# Fitting a helical minibinder to a Thermotogaceae ligase

The surface this minibinder covers brings together both ends of its target's sequence, a Thermotogaceae ligase or possibly one domain of it. A lysine and an aromatic loop near the start of the chain lie beside a loop and helix near its end, offering charge, exposed backbone and hydrophobic patches. All structures and binding effects here are computed, not measured.

The target sequence: MFLLKTWNFPAKTNMAIDVVLAEMASQPLLRLYSWARPTISLGKHQKRIELNREYMEKAGIECVVRPTGGRAVLHWDELTYAFMVPSSHELAKKNLEDFHRTISERIFSALRKLDLPVEIEPRKGQVTKSPACFESPSMYEITLNGKKLVGSAQMRTKDFVLEHGSILFRTHVEEYARCLNLDPASLKDKFIGLEEVKDVSLENLSEKLVESFGELFGPIEYFTLNCELLNRVYEREDQFACPVS

The 94-residue starting binder: GEKEFEEMKKAMQDGIDEVARMLASSSSEEMLVDAFQALIFAFFRALMKQGFSQVLLQVYKKLEEIFEKYKDDPEKIVEELNKYLKELRKLLRQ

Folding the sequences together gives this model.
Amino acid sequence: MFLLKTWNFPAKTNMAIDVVLAEMASQPLLRLYSWARPTISLGKHQKRIELNREYMEKAGIECVVRPTGGRAVLHWDELTYAFMVPSSHELAKKNLEDFHRTISERIFSALRKLDLPVEIEPRKGQVTKSPACFESPSMYEITLNGKKLVGSAQMRTKDFVLEHGSILFRTHVEEYARCLNLDPASLKDKFIGLEEVKDVSLENLSEKLVESFGELFGPIEYFTLNCELLNRVYEREDQFACPVS
Amino acid sequence: GEKEFEEMKKAMQDGIDEVARMLASSSSEEMLVDAFQALIFAFFRALMKQGFSQVLLQVYKKLEEIFEKYKDDPEKIVEELNKYLKELRKLLRQ
């Protein structure tokens, strides 16, 4: 399995890296990353969502559109993971649910190695119409104290499968709600960050994720973005720009 | 113009300063890879924003050479990066 870690990268760059690497994947690749600024990521079908742009500009919160579906995520005090396989890999032959289950089980195992009392929910909870990912139920959802801890989205093409997601250290409920023009009370008690339960460092979580994924996907090979890949990333960045107004 | 050139310098210097912090915290091979990746991103973004895409391969090779040659000497890596930034700025001003 390839491993790439990138910290504090710009929002459009992060999305371009996920797609460029997924398109080139010759074997399983795990990417662990963070964002240079707090960022609202929109699902590819949410381009017409009304964001509080004035607030976001004043607060220094960026906007990006993901290549994956799903709902809006606030990336702030969190770890983002991406996992990708070529379509030739046997995991890519699984349907969306079974692929997601495999990834969720790797994350669950990593969190258990940190002695966190997480649970994995095999069934989808009550469906909502919220634009917020962390208010929306998913199958094989990872919870802590009955609250959503991980938000994820998957993309499939003829050439690859990509799943990426956010593991929260802190929830930033007020800021998340304000970006989406929601009442904070509608988000309160729906989701949780790791710091509410245990002091977990980004480094420790990263180490346990690498250990857990390595147990299933084999020996770790460090990956670096070469000059050609960096050019392709830069050329693709604007595809992920949020719509103006 | 001079404003755009100073913006590019600052972005690259910020990248070198990040490398210095990362390598001060750890000298592991993993940290060297992470630091190199952060630096390449900072330099490439700054150069491409100002239209210097023609030098990207030369810059990449030089930064890679510095990291490989001095992988056991983090302070020397930072010293050589600052030296190269000065040389690169002179090249781009012509």

The binder makes most of its contacts through helix 2, with help from helix 3. Each variant is compared with the parent sequence, meaning the best design up to that point.

## 1. Asparagine in place of Gln37

Assuming the binder acquires asparagine in place of Gln37, the complex is predicted to be far more stable. From helix 2, glutamine rests against the target's Leu4 and Leu225 and hydrogen-bonds to the Leu225 backbone. The shorter asparagine keeps that bond, adds one to the Phe223 backbone, and trades Leu4 for Thr224. An amide can both donate and accept hydrogen bonds, and this one seems to sit at a suitable distance from the loop. The mutation is carried forward.

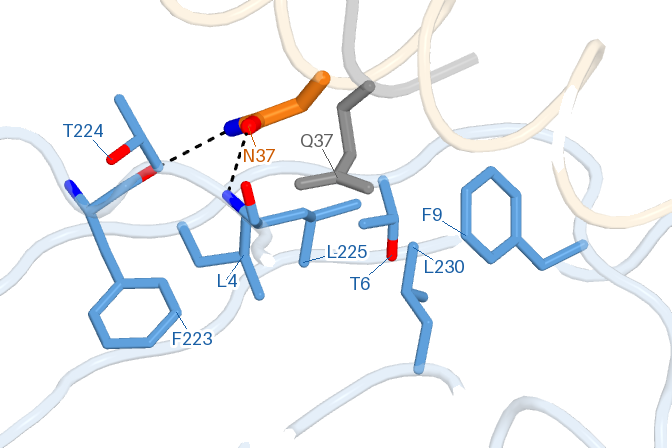
Binder Gln37 (gray) and its asparagine replacement (orange) appear with target residues (blue) including Leu4, Phe223, Thr224 and Leu225. In every panel, a dashed line is a polar contact in that particular model; the text goes by what most predictions agree on, which may be fewer bonds.

## 2. Glutamate in place of Asp34

In this binder, glutamate in place of Asp34 boosts predicted binding. Both versions of this helix 2 residue touch the target's Lys5, but only aspartate forms a salt bridge with it here, so the contacts do not explain the gain. Glu34 joins the parent sequence.

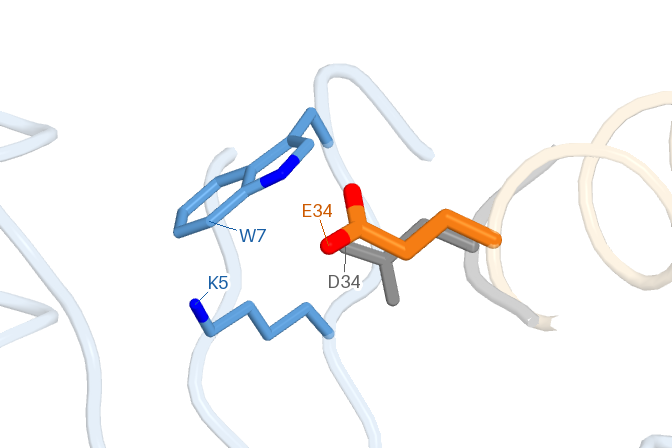
Glutamate in place of Asp34, with the target's Lys5 and Trp7.

## 3. Glutamate in place of Tyr60

Glutamate in place of Tyr60, on helix 3, is expected to strengthen the complex greatly. Like tyrosine, it lies against the target's Asn226 and Cys227, but it also hydrogen-bonds to the Cys227 backbone. Cys227 begins a helix, where free backbone NH groups tend to welcome a negative charge, a plausible source of the gain. Glu60 is kept.

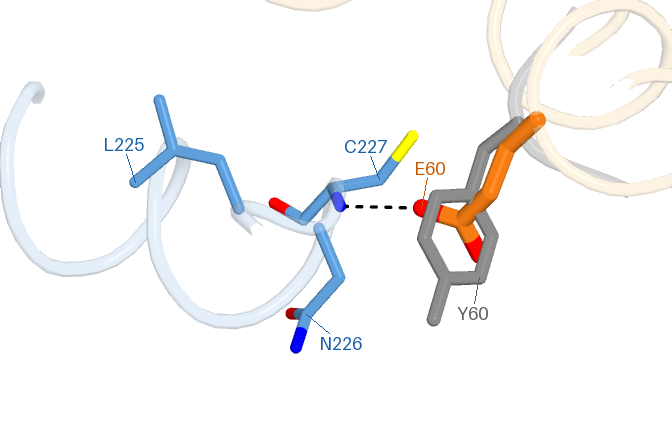
Glutamate in place of Tyr60, with the target's Leu225, Asn226 and Cys227.

## 4. Leucine in place of Ile40

Leucine in place of Ile40 makes essentially no difference to modelled complex formation. On helix 2, isoleucine only grazes the target's Leu225 and Leu230, whereas leucine settles against both and against Asn226. The closer fit brings no evident benefit, and Ile40 stays.

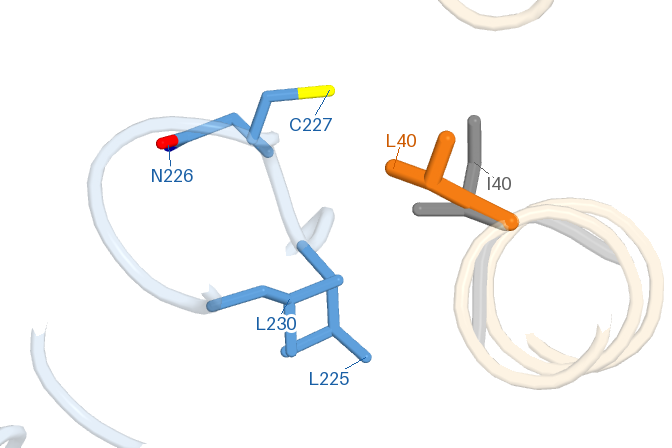
Leucine in place of Ile40, with the target's Leu225, Asn226, Cys227 and Leu230.

## 5. Alanine in place of Leu56

With alanine in place of Leu56, binding is predicted to hold about steady. This helix 3 position all but loses its contact with the target's Cys227. Meanwhile, binder Phe44 shifts from the target's Tyr234 to Cys227, and binder Ile40 reaches Asn226, which may compensate. The parent sequence keeps Leu56.

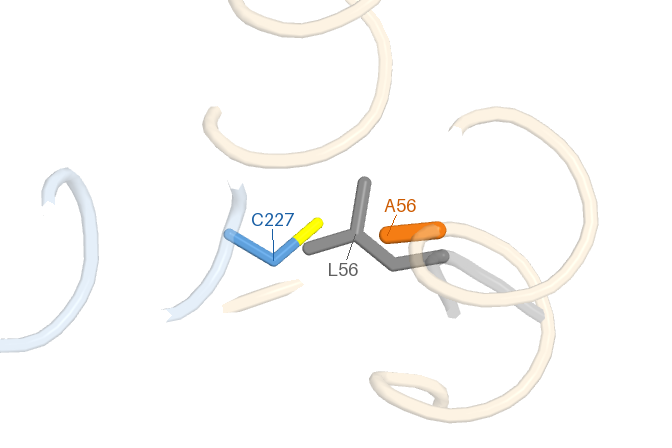
Alanine in place of Leu56, with the target's Cys227.

## 6. Threonine in place of Asn37

The variant with threonine in place of Asn37 loses a great deal of predicted affinity. Threonine still touches the target's Leu225, but gives up Thr224 and the backbone hydrogen bonds to Phe223 and Leu225. Its short, branched side chain probably cannot bridge the loop as the amide does. Asn37 stays.

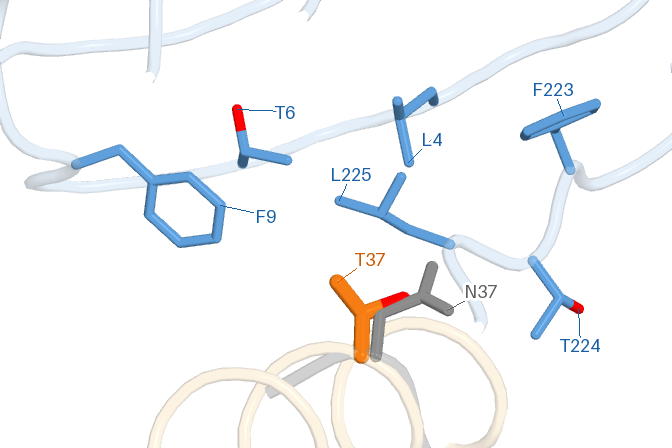
Threonine in place of Asn37, with target residues including Phe223, Thr224 and Leu225.

## 7. Histidine in place of Ile40

If the binder takes histidine in place of Ile40, the modelled complex becomes far less stable. Where isoleucine makes only glancing contact, histidine meets the target's Asn226, Cys227 and Leu230 and hydrogen-bonds to the Leu225 backbone. These added contacts do not explain the loss. Since leucine is tolerated, burying a rigid, polar ring may be the cost. The mutation is dropped.

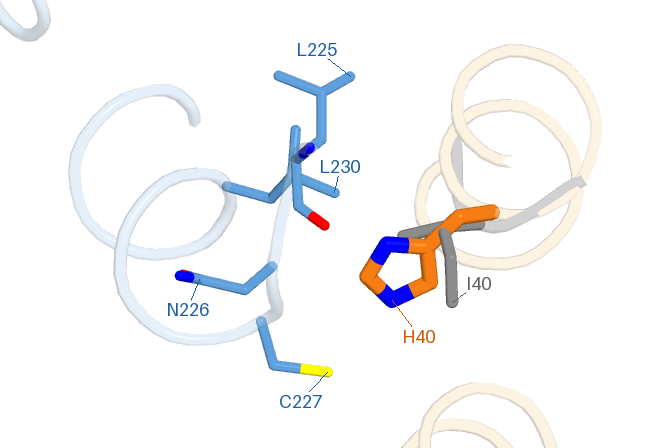
Histidine in place of Ile40, with the target's Leu225, Asn226, Cys227 and Leu230.

## 8. Glutamate in place of Phe41

In this binder, glutamate in place of Phe41 reduces computed binding. The helix 2 ring nestles among the target's Phe9, Pro10, Thr13 and Leu230, of which glutamate retains only Phe9. Binder Glu30 moves against the target's Lys5, but that apparently cannot offset putting a charge on a largely hydrophobic patch. Phe41 remains.

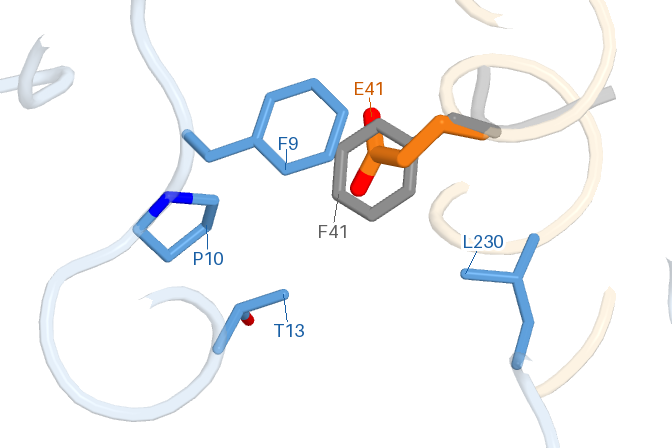
Glutamate in place of Phe41, with the target's Phe9, Pro10, Thr13 and Leu230.

## 9. Aspartate in place of Asn37

Aspartate in place of Asn37 is expected to weaken the complex severely. Nearly identical in shape, it preserves the contacts with the target's Thr224 and Leu225, including the Leu225 backbone bond, but loses the bond to Phe223. Aspartate lacks the amide's hydrogen donor and may instead face a backbone carbonyl with a negative charge. Asn37 is retained.

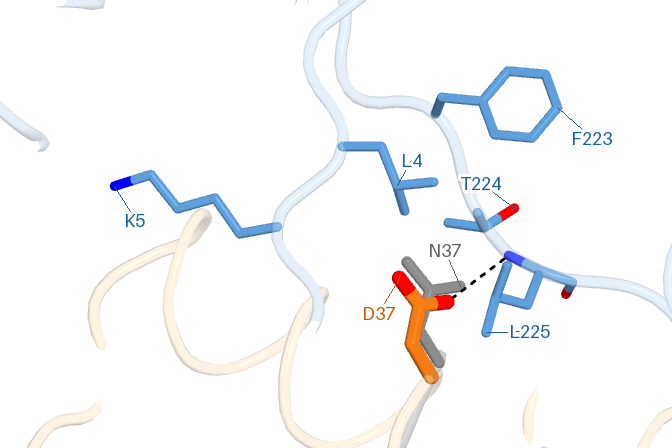
Aspartate in place of Asn37, with target residues including Phe223, Thr224 and Leu225.

## 10. Lysine in place of Glu60

For lysine in place of Glu60, the predicted consequence is a large loss of binding. Lysine only brushes the target's Cys227, losing both the backbone hydrogen bond and the contact with Asn226, although binder Glu30 gains contact with the target's Lys5. The result fits the idea that the start of this target helix prefers a negatively charged acceptor. Glu60 stays.

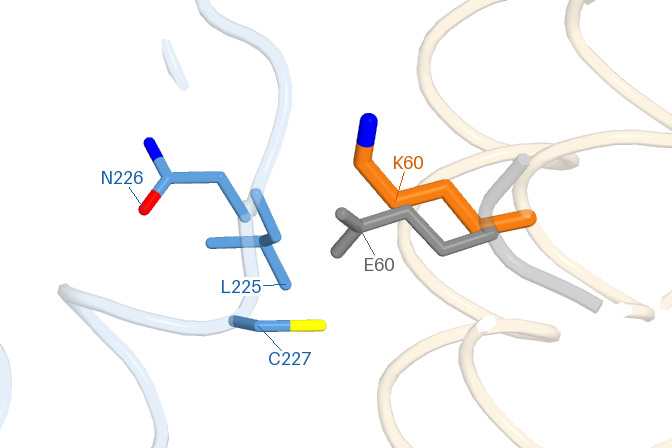
Lysine in place of Glu60, with the target's Leu225, Asn226 and Cys227.

## 11. Leucine in place of Asn37

With leucine in place of Asn37, binding is predicted to be reduced. Leucine lies against the target's Leu4, Thr224 and Leu225 but cannot make asparagine's hydrogen bonds, and binder Phe36 loses touch with Thr224. Hydrophobic contact may recover part of the loss, which is smaller than with threonine or aspartate. The parent sequence is unchanged.

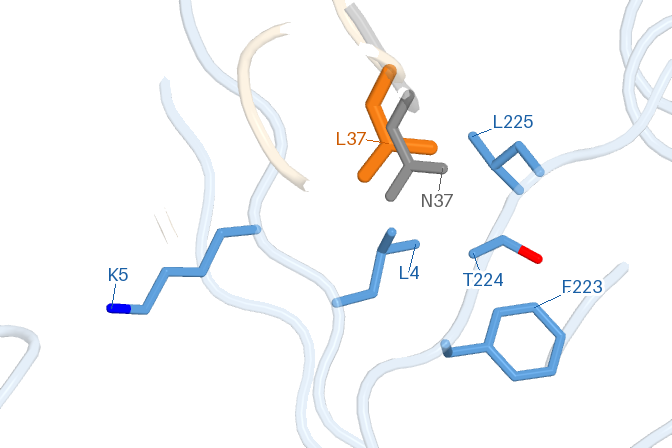
Leucine in place of Asn37, with target residues including Leu4, Thr224 and Leu225.

## 12. Phenylalanine in place of Leu56

The variant with phenylalanine in place of Leu56 roughly keeps its predicted affinity. Either side chain touches the target's Cys227. Nearby, binder Ile40 gains contact with the target's Leu225, while binder Glu60 loses Asn226. With alanine also tolerated, size seems to matter little here, and Leu56 stays.

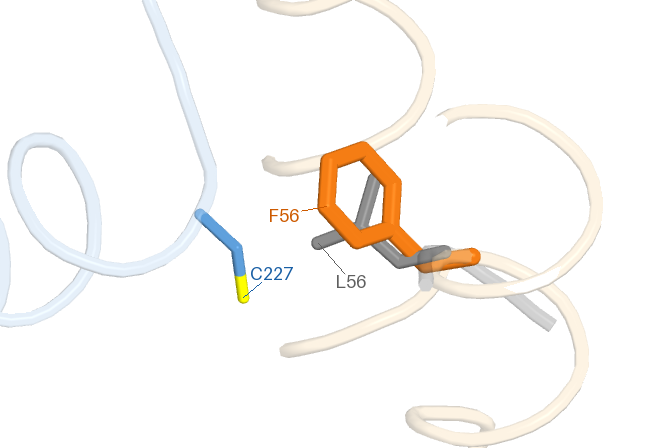
Phenylalanine in place of Leu56, with the target's Cys227.

## 13. Serine in place of Glu30

Assuming the binder acquires serine in place of Glu30, the complex is expected to be more stable. This helix 2 position still touches the target's Tyr222, but its salt bridge with the target's Lys5 passes to binder Glu34. Binder Ile40 also settles against the target's Leu225 and Cys227. Removing a neighboring acid may ease competition for the lysine. Ser30 is carried forward.

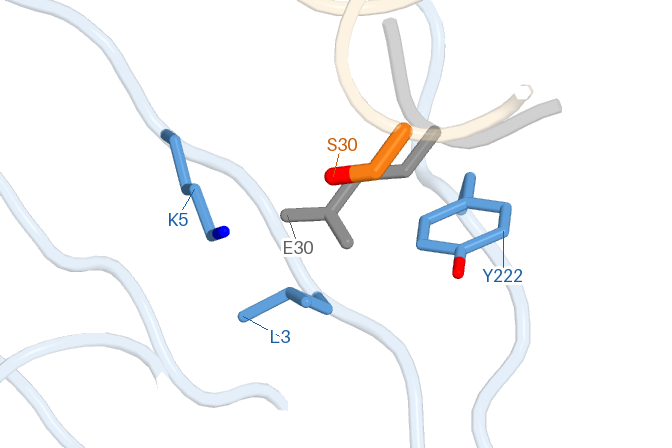
Serine in place of Glu30, with the target's Leu3, Lys5 and Tyr222.

## 14. Methionine in place of Phe44

In this binder, methionine in place of Phe44 does not appreciably alter predicted binding. From helix 2, phenylalanine spans the target's Cys227, Leu230, Asn231 and Tyr234. Methionine holds only Cys227 and Leu230, but binder Met48 picks up Leu230 and Asn231, perhaps filling the gap. Binder Ile40 shifts from Cys227 to Asn226. Phe44 is retained.

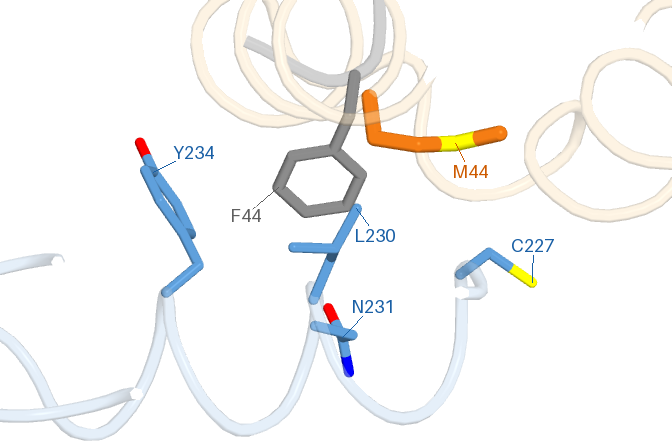
Methionine in place of Phe44, with the target's Cys227, Leu230, Asn231 and Tyr234.

## 15. Proline in place of Phe44

Proline in place of Phe44 is expected to weaken the complex greatly. It makes no lasting contact with the target helix that phenylalanine covers, and it probably distorts the binder's own helix, since proline lacks a backbone NH. Binder Phe41 and Arg45 now reach the target's Tyr234, and binder Ser30 hydrogen-bonds to Lys5, without making up the loss. The mutation is dropped.

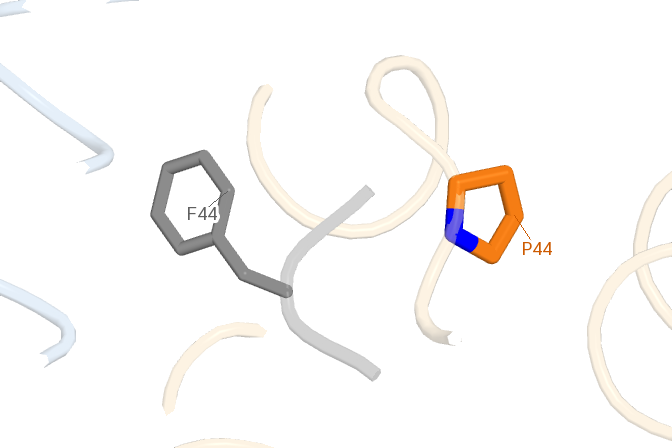
Proline in place of Phe44, with the parent binder overlaid on the new pose and no target residue near enough to draw.

## 16. Leucine in place of Glu29

For leucine in place of Glu29, on helix 2, the computed result is a loss of binding. Both side chains lean on the target's Tyr222, so the local contact offers no explanation. Farther away, binder Ser30 and Phe41 gain contacts, but binder Ile40 and Phe44 lose the target's Cys227, and Ile40 also loses Leu230. That looser fit may contribute. Glu29 stays.

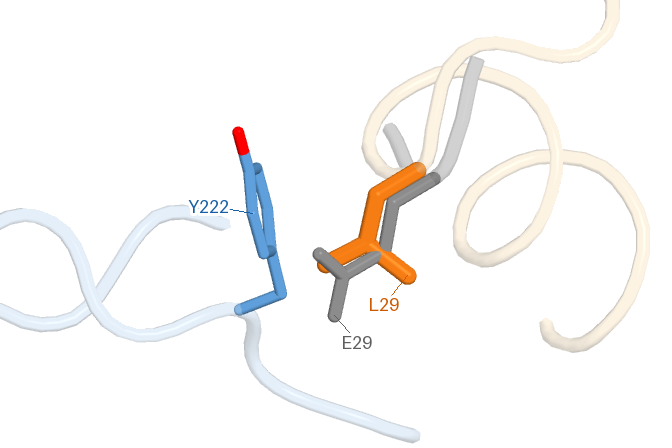
Leucine in place of Glu29, with the target's Tyr222.

## What this target wants from a binder

The best design combines Ser30, Glu34, Asn37 and Glu60. It has a confidently modelled interface and is predicted to bind far better than the starting binder.

Its sequence: GEKEFEEMKKAMQDGIDEVARMLASSSSESMLVEAFNALIFAFFRALMKQGFSQVLLQVEKKLEEIFEKYKDDPEKIVEELNKYLKELRKLLRQ

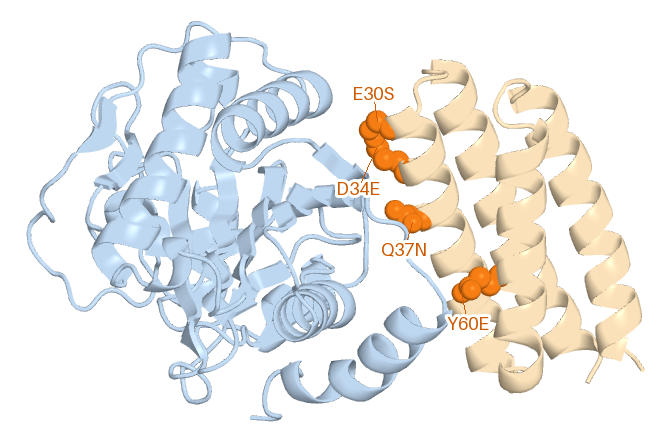
The final complex, with the target in pale blue, the binder in pale orange and the side chains that differ from the start as orange spheres.

Above all, the predictions favor side chains that pair with the target's exposed backbone: asparagine at binder position 37 for Phe223 and Leu225, and glutamate at 60 for Cys227. Near the target's Lys5, they favor glutamate at binder position 34 alongside a small, neutral serine at 30.

They also favor hydrophobic support from the binder, with phenylalanine at 41, phenylalanine or methionine at 44, and isoleucine or leucine at 40. Position 56 accepts small and large nonpolar side chains alike.

The predictions argue against glutamine, threonine, aspartate or leucine at 37, tyrosine or lysine at 60, histidine at 40, glutamate at 41, proline at 44 and leucine at 29. On this surface, matching the local chemistry appears to count for more than simply adding contacts.